The binder covers a largely helical surface of a type III secretion-associated chaperone from Escherichia coli, where aliphatic and aromatic side chains lie among charged and polar ones. It is an 82-residue minibinder that meets this surface mainly through its first and third helices.

Target sequence: MHMHSTTMKKGNITDAEIYYKFLCIYAFENHEYLKDFASVCQPKKKYQQAYDLYKLSYNYFPYDDYSVIYRMGQCQIGAKNIDNAMQCFYHIINNCEDDSVKSKAQAYIELLNDNSEDNG

Starting binder: MNKKFKKIYEQFVELANALFSSDDEKPLKKVVLKAALKAYEEYEKKHKKGNSPKAQKALKNVIRIAMVNARQDFIDEQKKKQ

Here is the predicted structure of the unmutated complex.
């Protein structure tokens, strides 16, 4: 698959987004392309769009992909939907067996609680 | 009437809403969604009893091709205006 690499050689992130939108439509139900596009949106601070794309990816491949759920939580923080972010991280804590992933989710839970306690 | 075909169409609508989320993309999203609707309606009219996996795959193909073509036509037309 050379088309993404060719687009990136132009040095324009907008060109990469144009290409990912084509890929996500043409390869309908391909959860990997949706995840990839979400990962382009997230650092651009397009948090609701990234969340929607991660959620679609999870809907197409829901086999306990906790890395996607973790990213959804990060996007909810960026979109200032703190209650929803907490739901994502607690879902990981309660259901994931990977201690490394759980530790990352726990760190966010503690950070969000510390900010709440500081306000209150 | 055909619940599986309608669900497939609705999944493409959800996809388009996620892909074309910025305000400056509203005209593009509109033409892409119009193409998806037209393809869905024409296919359903001619294939009312098709609930097989093969018929569902054919519907997905006509919708995604219509959307891709509409998007490319819009992009090409915008380049002519620049």
């Amino acid at each position: 698959m050379h088309m993404h690499s060719t687009t990136m050689k132009k040095g324009n992130i907008t060109d990469a987004e144009i290409y990912y939108k084509f890929l996500c439509i043409y390869a309908f139900e391909n959860h990997e392309y949706l995840k990839d596009f979400a990962s382009v949106c997230q650092p651009k601070k397009k948090y609701q769009q990234a969340y929607d794309l991660y959620k679609l990816s999870y809907n197409y491949f829901p086999y306990d992909d906790y890395s996607v759920i973790y990213r959804m939580g990060q996007c909810q923080i960026g979109a200032k939907n703190i209650d929803n972010a907490m739901q994502c991280f607690y879902h990981i804590i309660n259901n994931c067996e990977d201690d490394s992933v759980k530790s990352k989710a726990q760190a966010y839970i503690e950070l969000l609680n510390d900010n709440s306690e500081d306000n209150g | 009437m055909n619940k599986k075909f309608k669900k497939i169409y609705e999944q493409f609508v959800e996809l388009a809403n996620a892909l074309f989320s910025s305000d400056d993309e509203k005209p593009l999203k509109k033409v892409v969604l119009k193409a998806a609707l037209k393809a869905y309606e024409e296919y359903e009219k001619k294939h009312k009893k098709g609930n097989s996996p093969k018929a569902q795959k054919a519907l997905k193909n006509v919708i995604r091709i219509a959307m891709v073509n509409a998007r490319q036509d819009f992009i090409d037309e915008q380049k002519k205006k620049q």

All structures and changes in binding described here are computed predictions, and none is a measurement. Each trial is made on the baseline, the best design so far, and compared with it.

Trial 1 is L19F, with which the binder is predicted to bind far less tightly. Binder Leu19, on helix 1, rests against target Lys21, Cys24, Ile25 and Phe37, and its backbone hydrogen-bonds to target Lys21 and Gln49. With phenylalanine, no reliable complex emerges. The ring is still hydrophobic, so its size or shape is the likely problem. The baseline stands.

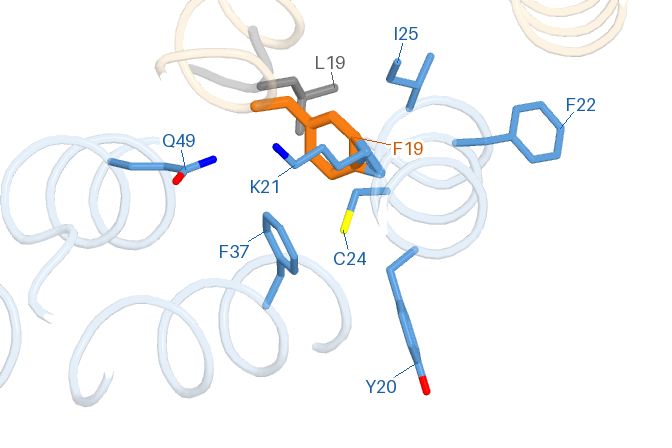
L19F, with the old side chain gray, the new one orange, and target residues including Lys21, Cys24, Ile25 and Phe37 blue. In every panel, a dashed line is a polar contact in that particular model; the text counts only contacts that most of the models share.

If trial 2's E14K and R71K go ahead, the baseline is expected to remain the better binder. On helix 1, Lys14 nearly loses the contact Glu14 has with target Leu56. On helix 3, Lys71 meets target Phe22 but lacks arginine's hydrogen bond to the backbone of target Ile18. Binder Val68 also parts from target Phe22 and Ile25. Either replacement could be responsible, and neither is kept.

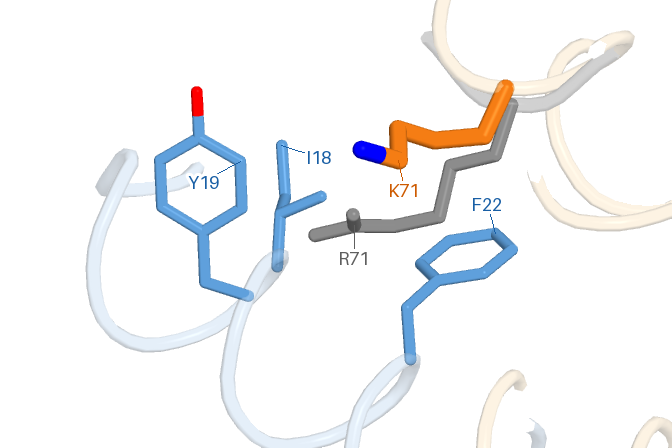
R71K near target Ile18, Tyr19 and Phe22, with the old binder laid onto the new pose.

In trial 3, the L15N and L19I variant's predicted affinity sinks far below the baseline's. Binder Leu15, on helix 1, normally lies against target Cys24, Ile25 and Phe28. The variant cannot be placed with confidence. A polar amide may suit that greasy patch poorly, and isoleucine's branch near the backbone may fit badly at position 19, but the effects cannot be separated.

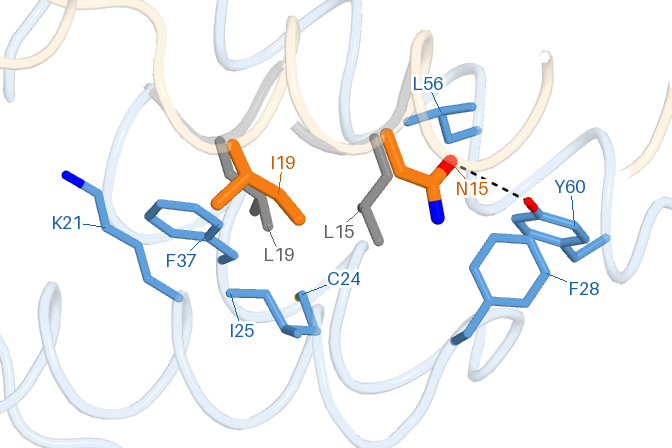
L15N and L19I among target Cys24, Ile25, Phe28 and Phe37.

Think of trial 4, F12I with S21T, as a predicted downgrade to binding. Ile12, on helix 1, touches target Phe28 as Phe12 does. In the following loop, Thr21 only grazes target Gln49, to which Ser21 hydrogen-bonds. Losing that bond or the aromatic ring could explain the drop, and both replacements are discarded.

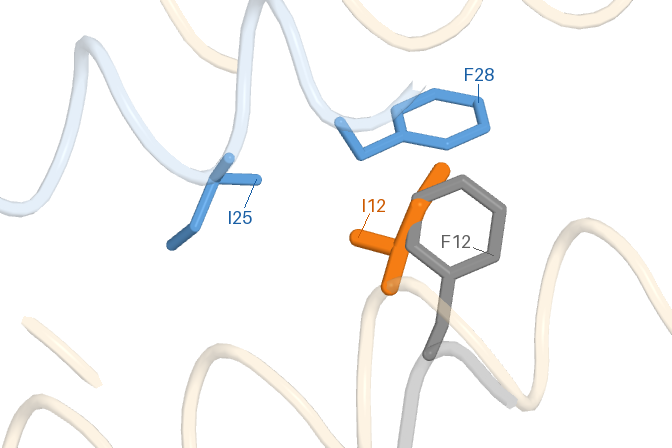
F12I beside target Ile25 and Phe28.

Applied together in trial 5, F12M and R64Q are predicted to be strongly detrimental to binding. Binder Met12 still reaches target Phe28. Arg64, on helix 3, lies along target Ile25 and Tyr26 and hydrogen-bonds to the latter's backbone. The shorter glutamine bonds to the Ile25 backbone instead and leans on Phe28, which binder Gln11 no longer touches. This rearrangement may be costly, though neither replacement is tested alone.

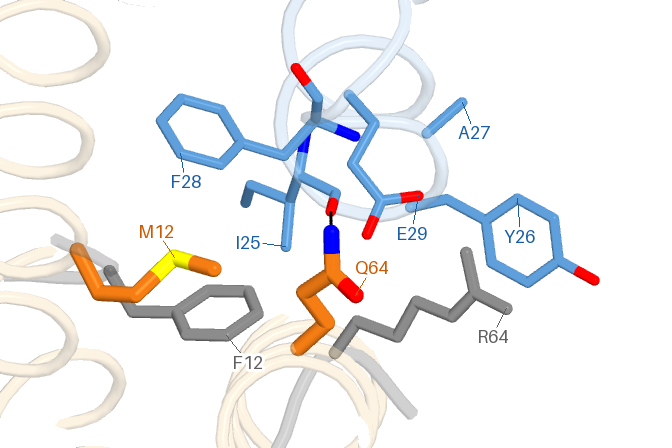
F12M and R64Q near target Ile25, Tyr26 and Phe28.

With M67Q, in trial 6, the modelled binder holds the target less tightly. Both side chains reach from helix 3 to target Ile25, but a polar amide is probably a poorer partner for isoleucine than methionine is. Neighbouring binder Val68 also loses touch with target Phe22 and Ile25. Met67 stays.

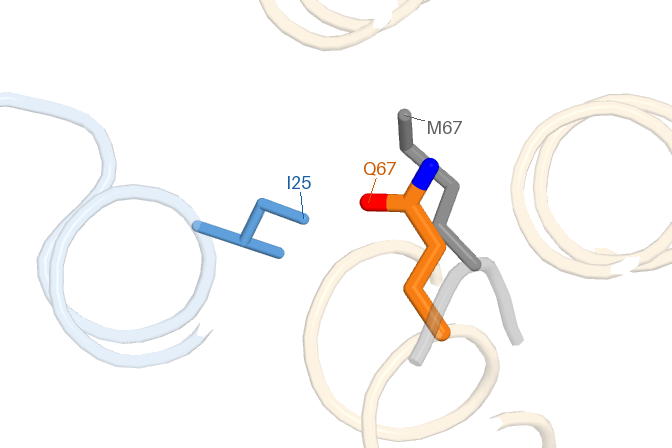
M67Q next to target Ile25.

If trial 7's S22E and R71I go ahead, the baseline is predicted to be outperformed as a binder. Binder position 22, in a loop, has no lasting target contact before or after. Ile71 gives up the hydrogen bond to target Ile18 and settles against target Phe22, while binder Ala18 gains contact with target Asp52 and loses its bond to target Gln49. Nonpolar packing on the Phe22 ring is a plausible source of the gain, although S22E may contribute. Both replacements enter the baseline.

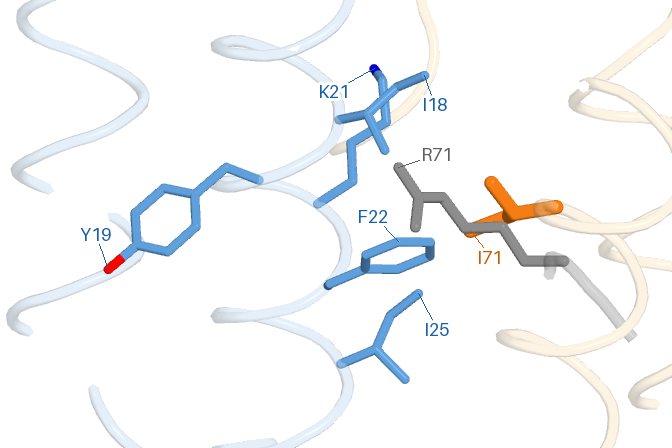
R71I near target Ile18, Lys21, Phe22 and Ile25.

In trial 8, the computed affinity of the L15D and K60R variant falls far below the new baseline's, and its position on the target is uncertain. Arginine keeps the charge with which Lys60, on helix 3, pairs with target Glu29. Aspartate is the likelier culprit, since it puts a charge where binder Leu15 meets target Cys24, Ile25, Phe28 and Leu56.

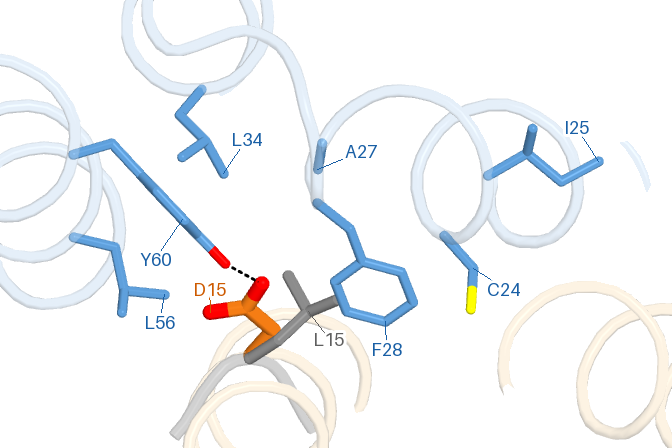
L15D among target Cys24, Ile25, Phe28 and Leu56.

Think of trial 9, E25D, as neutral for predicted binding. The shorter acid on helix 2 keeps the salt bridge to target Lys21 and no longer sits close to the like-charged target Glu17. Binder Asp24 also pairs with target Lys46. These apparent gains bring no clear benefit, so the baseline retains Glu25.

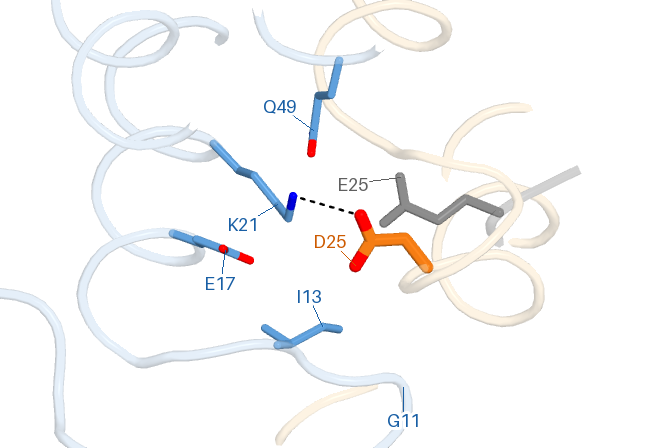
E25D near target Ile13, Glu17 and Lys21.

Applied in trial 10, F12I and L19Y are predicted to harm binding severely. No dependable structure shows what becomes of binder Phe12's contact with target Phe28, or of the packing around binder Leu19. The result echoes L19F and suggests that a ring fits poorly there, though F12I may add to the loss.

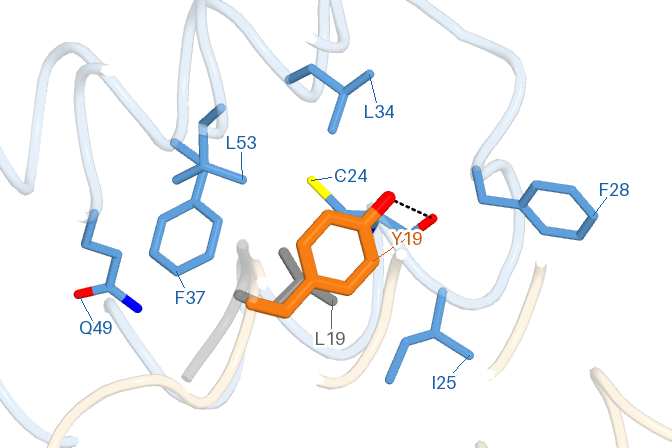
L19Y among target Cys24, Ile25, Phe37 and Gln49.

With F12A and L15A, in trial 11, the binder is expected to bind much less tightly. Both helix 1 side chains that flank target Phe28 at these positions shrink to methyl groups, and no convincing binding arrangement remains. Alanine favors helices but is probably too small to cover this hydrophobic patch.

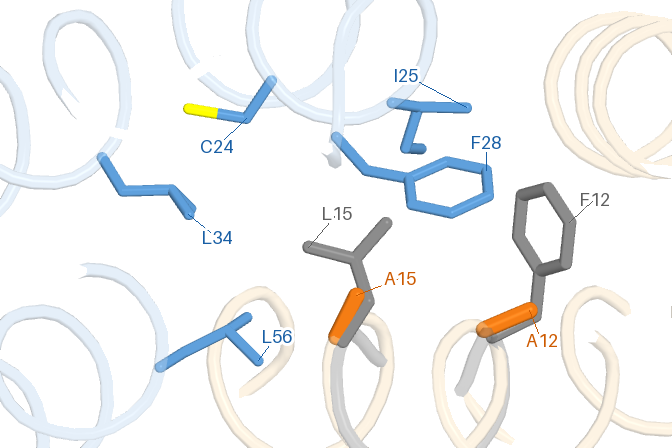
F12A and L15A near target Cys24, Ile25 and Phe28.

If trial 12's L15K goes ahead, the baseline is predicted to be the better binder by far. Binder Lys15 still touches target Cys24, Phe28 and Leu56 and even hydrogen-bonds to the backbones of Cys24 and Phe28, but it loses target Ile25. Those bonds probably cannot repay the cost of moving a charge from water into nonpolar surroundings.

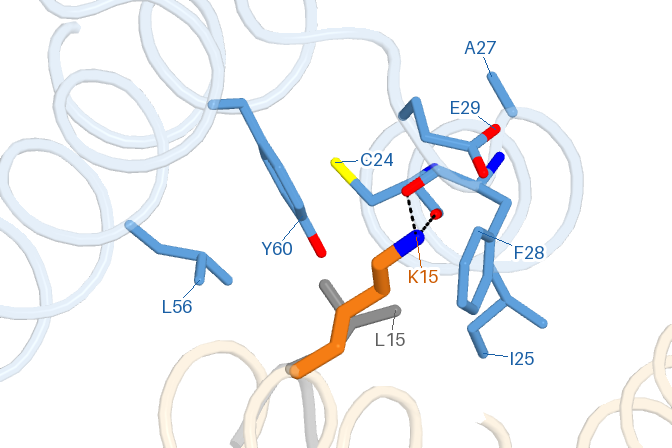
L15K among target Cys24, Ile25, Phe28 and Leu56.

In trial 13, the L19H variant's modelled affinity drops far below the baseline's, with no trustworthy complex to inspect. Histidine brings a polar ring to the space that leucine fills beside target Cys24, Ile25 and Phe37. As with phenylalanine and tyrosine, a mismatch in shape is a reasonable inference.

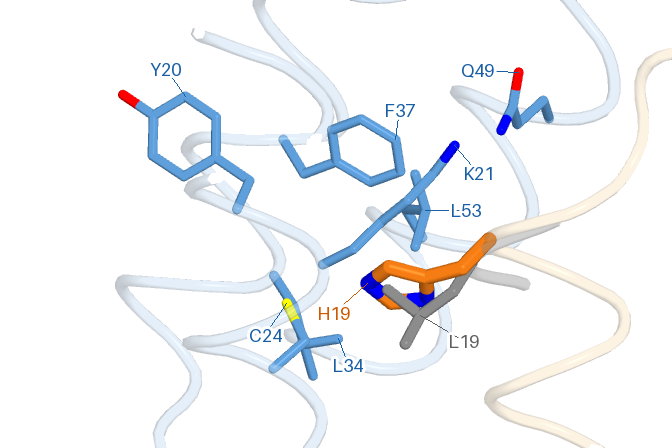
L19H among target Lys21, Cys24, Phe37 and Gln49.

Think of trial 14, I71L, as a predicted upgrade to binding. Binder Leu71 keeps the contact with target Phe22 and also reaches target Lys21. Binder Phe20 and Val68 pick up target Ile25, and binder Ala18 regains its backbone bond to target Gln49, although some other contacts lapse. The two side chains are isomers, so the benefit probably comes from leucine's shape or its greater preference for helices. Leu71 joins the baseline.

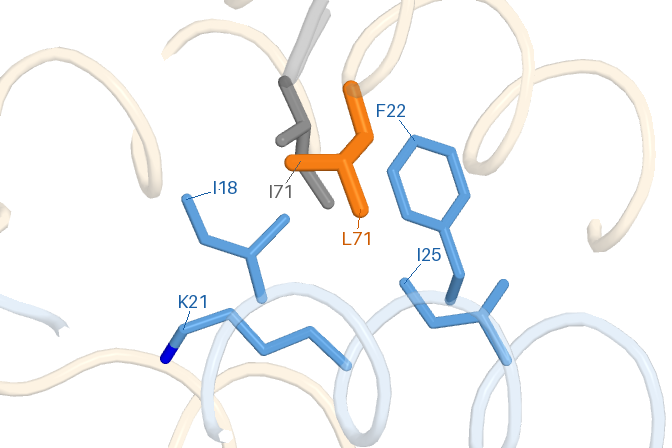
I71L near target Ile18, Lys21, Phe22 and Ile25.

Applied to this baseline in trial 15, L59A is predicted to be neutral for binding. Neither side chain at this helix 3 position makes a persistent target contact, which probably explains the tolerance. Leu59 is retained.

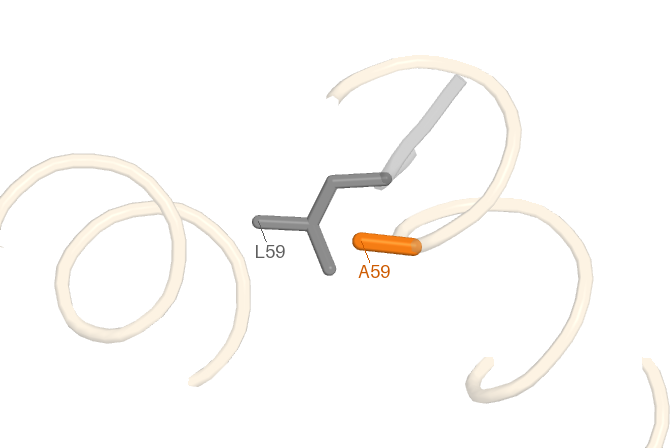
L59A, with no target residue close enough to be drawn.

With A18V, in trial 16, the binder is predicted to bind about as tightly as the baseline. Val18, on helix 1, keeps the backbone bond to target Gln49 and the contacts with target Asp52 and Leu53, and extends to target Leu56. There seems to be room for the extra bulk but little reward, so Ala18 stays.

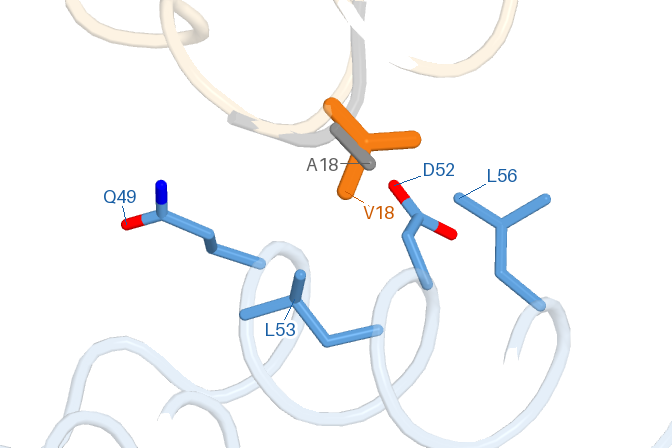
A18V beside target Gln49, Asp52, Leu53 and Leu56.

The best design overall is that of trial 14, which differs from the start by S22E and R71L. It is predicted to bind better than the starting binder, and its interface is modelled with confidence.

Final binder: MNKKFKKIYEQFVELANALFSEDDEKPLKKVVLKAALKAYEEYEKKHKKGNSPKAQKALKNVIRIAMVNALQDFIDEQKKKQ

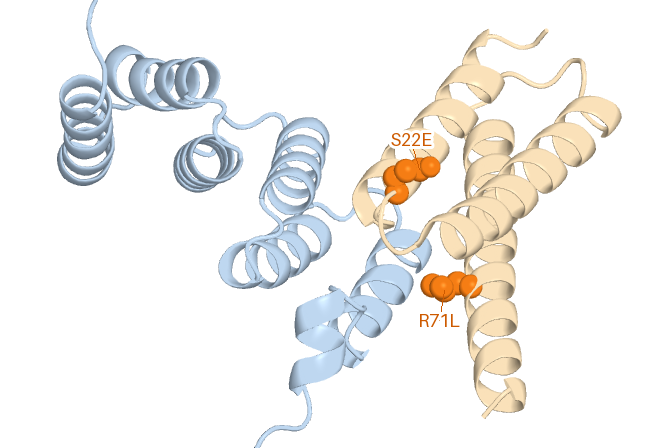
The whole final complex, with the target pale blue, the binder pale orange, and the S22E and R71L side chains as orange spheres.

The predictions favor a binder that covers target Cys24, Ile25, Phe28 and Phe37 with well-fitted aliphatic side chains, above all leucines at binder positions 15 and 19. On helix 3, they favor methionine over glutamine at 67, against target Ile25, and leucine at 71, against target Lys21 and Phe22. Binder Phe12, Glu14, Ser21, Lys60 and Arg64 are reasonable to keep, though they are changed only alongside other replacements. Either acid at binder position 25 pairs with target Lys21, and valine at 18 and alanine at 59 are tolerated. The main things to avoid are rings at 19 and charge at 15, and probably small or polar side chains at 15 as well.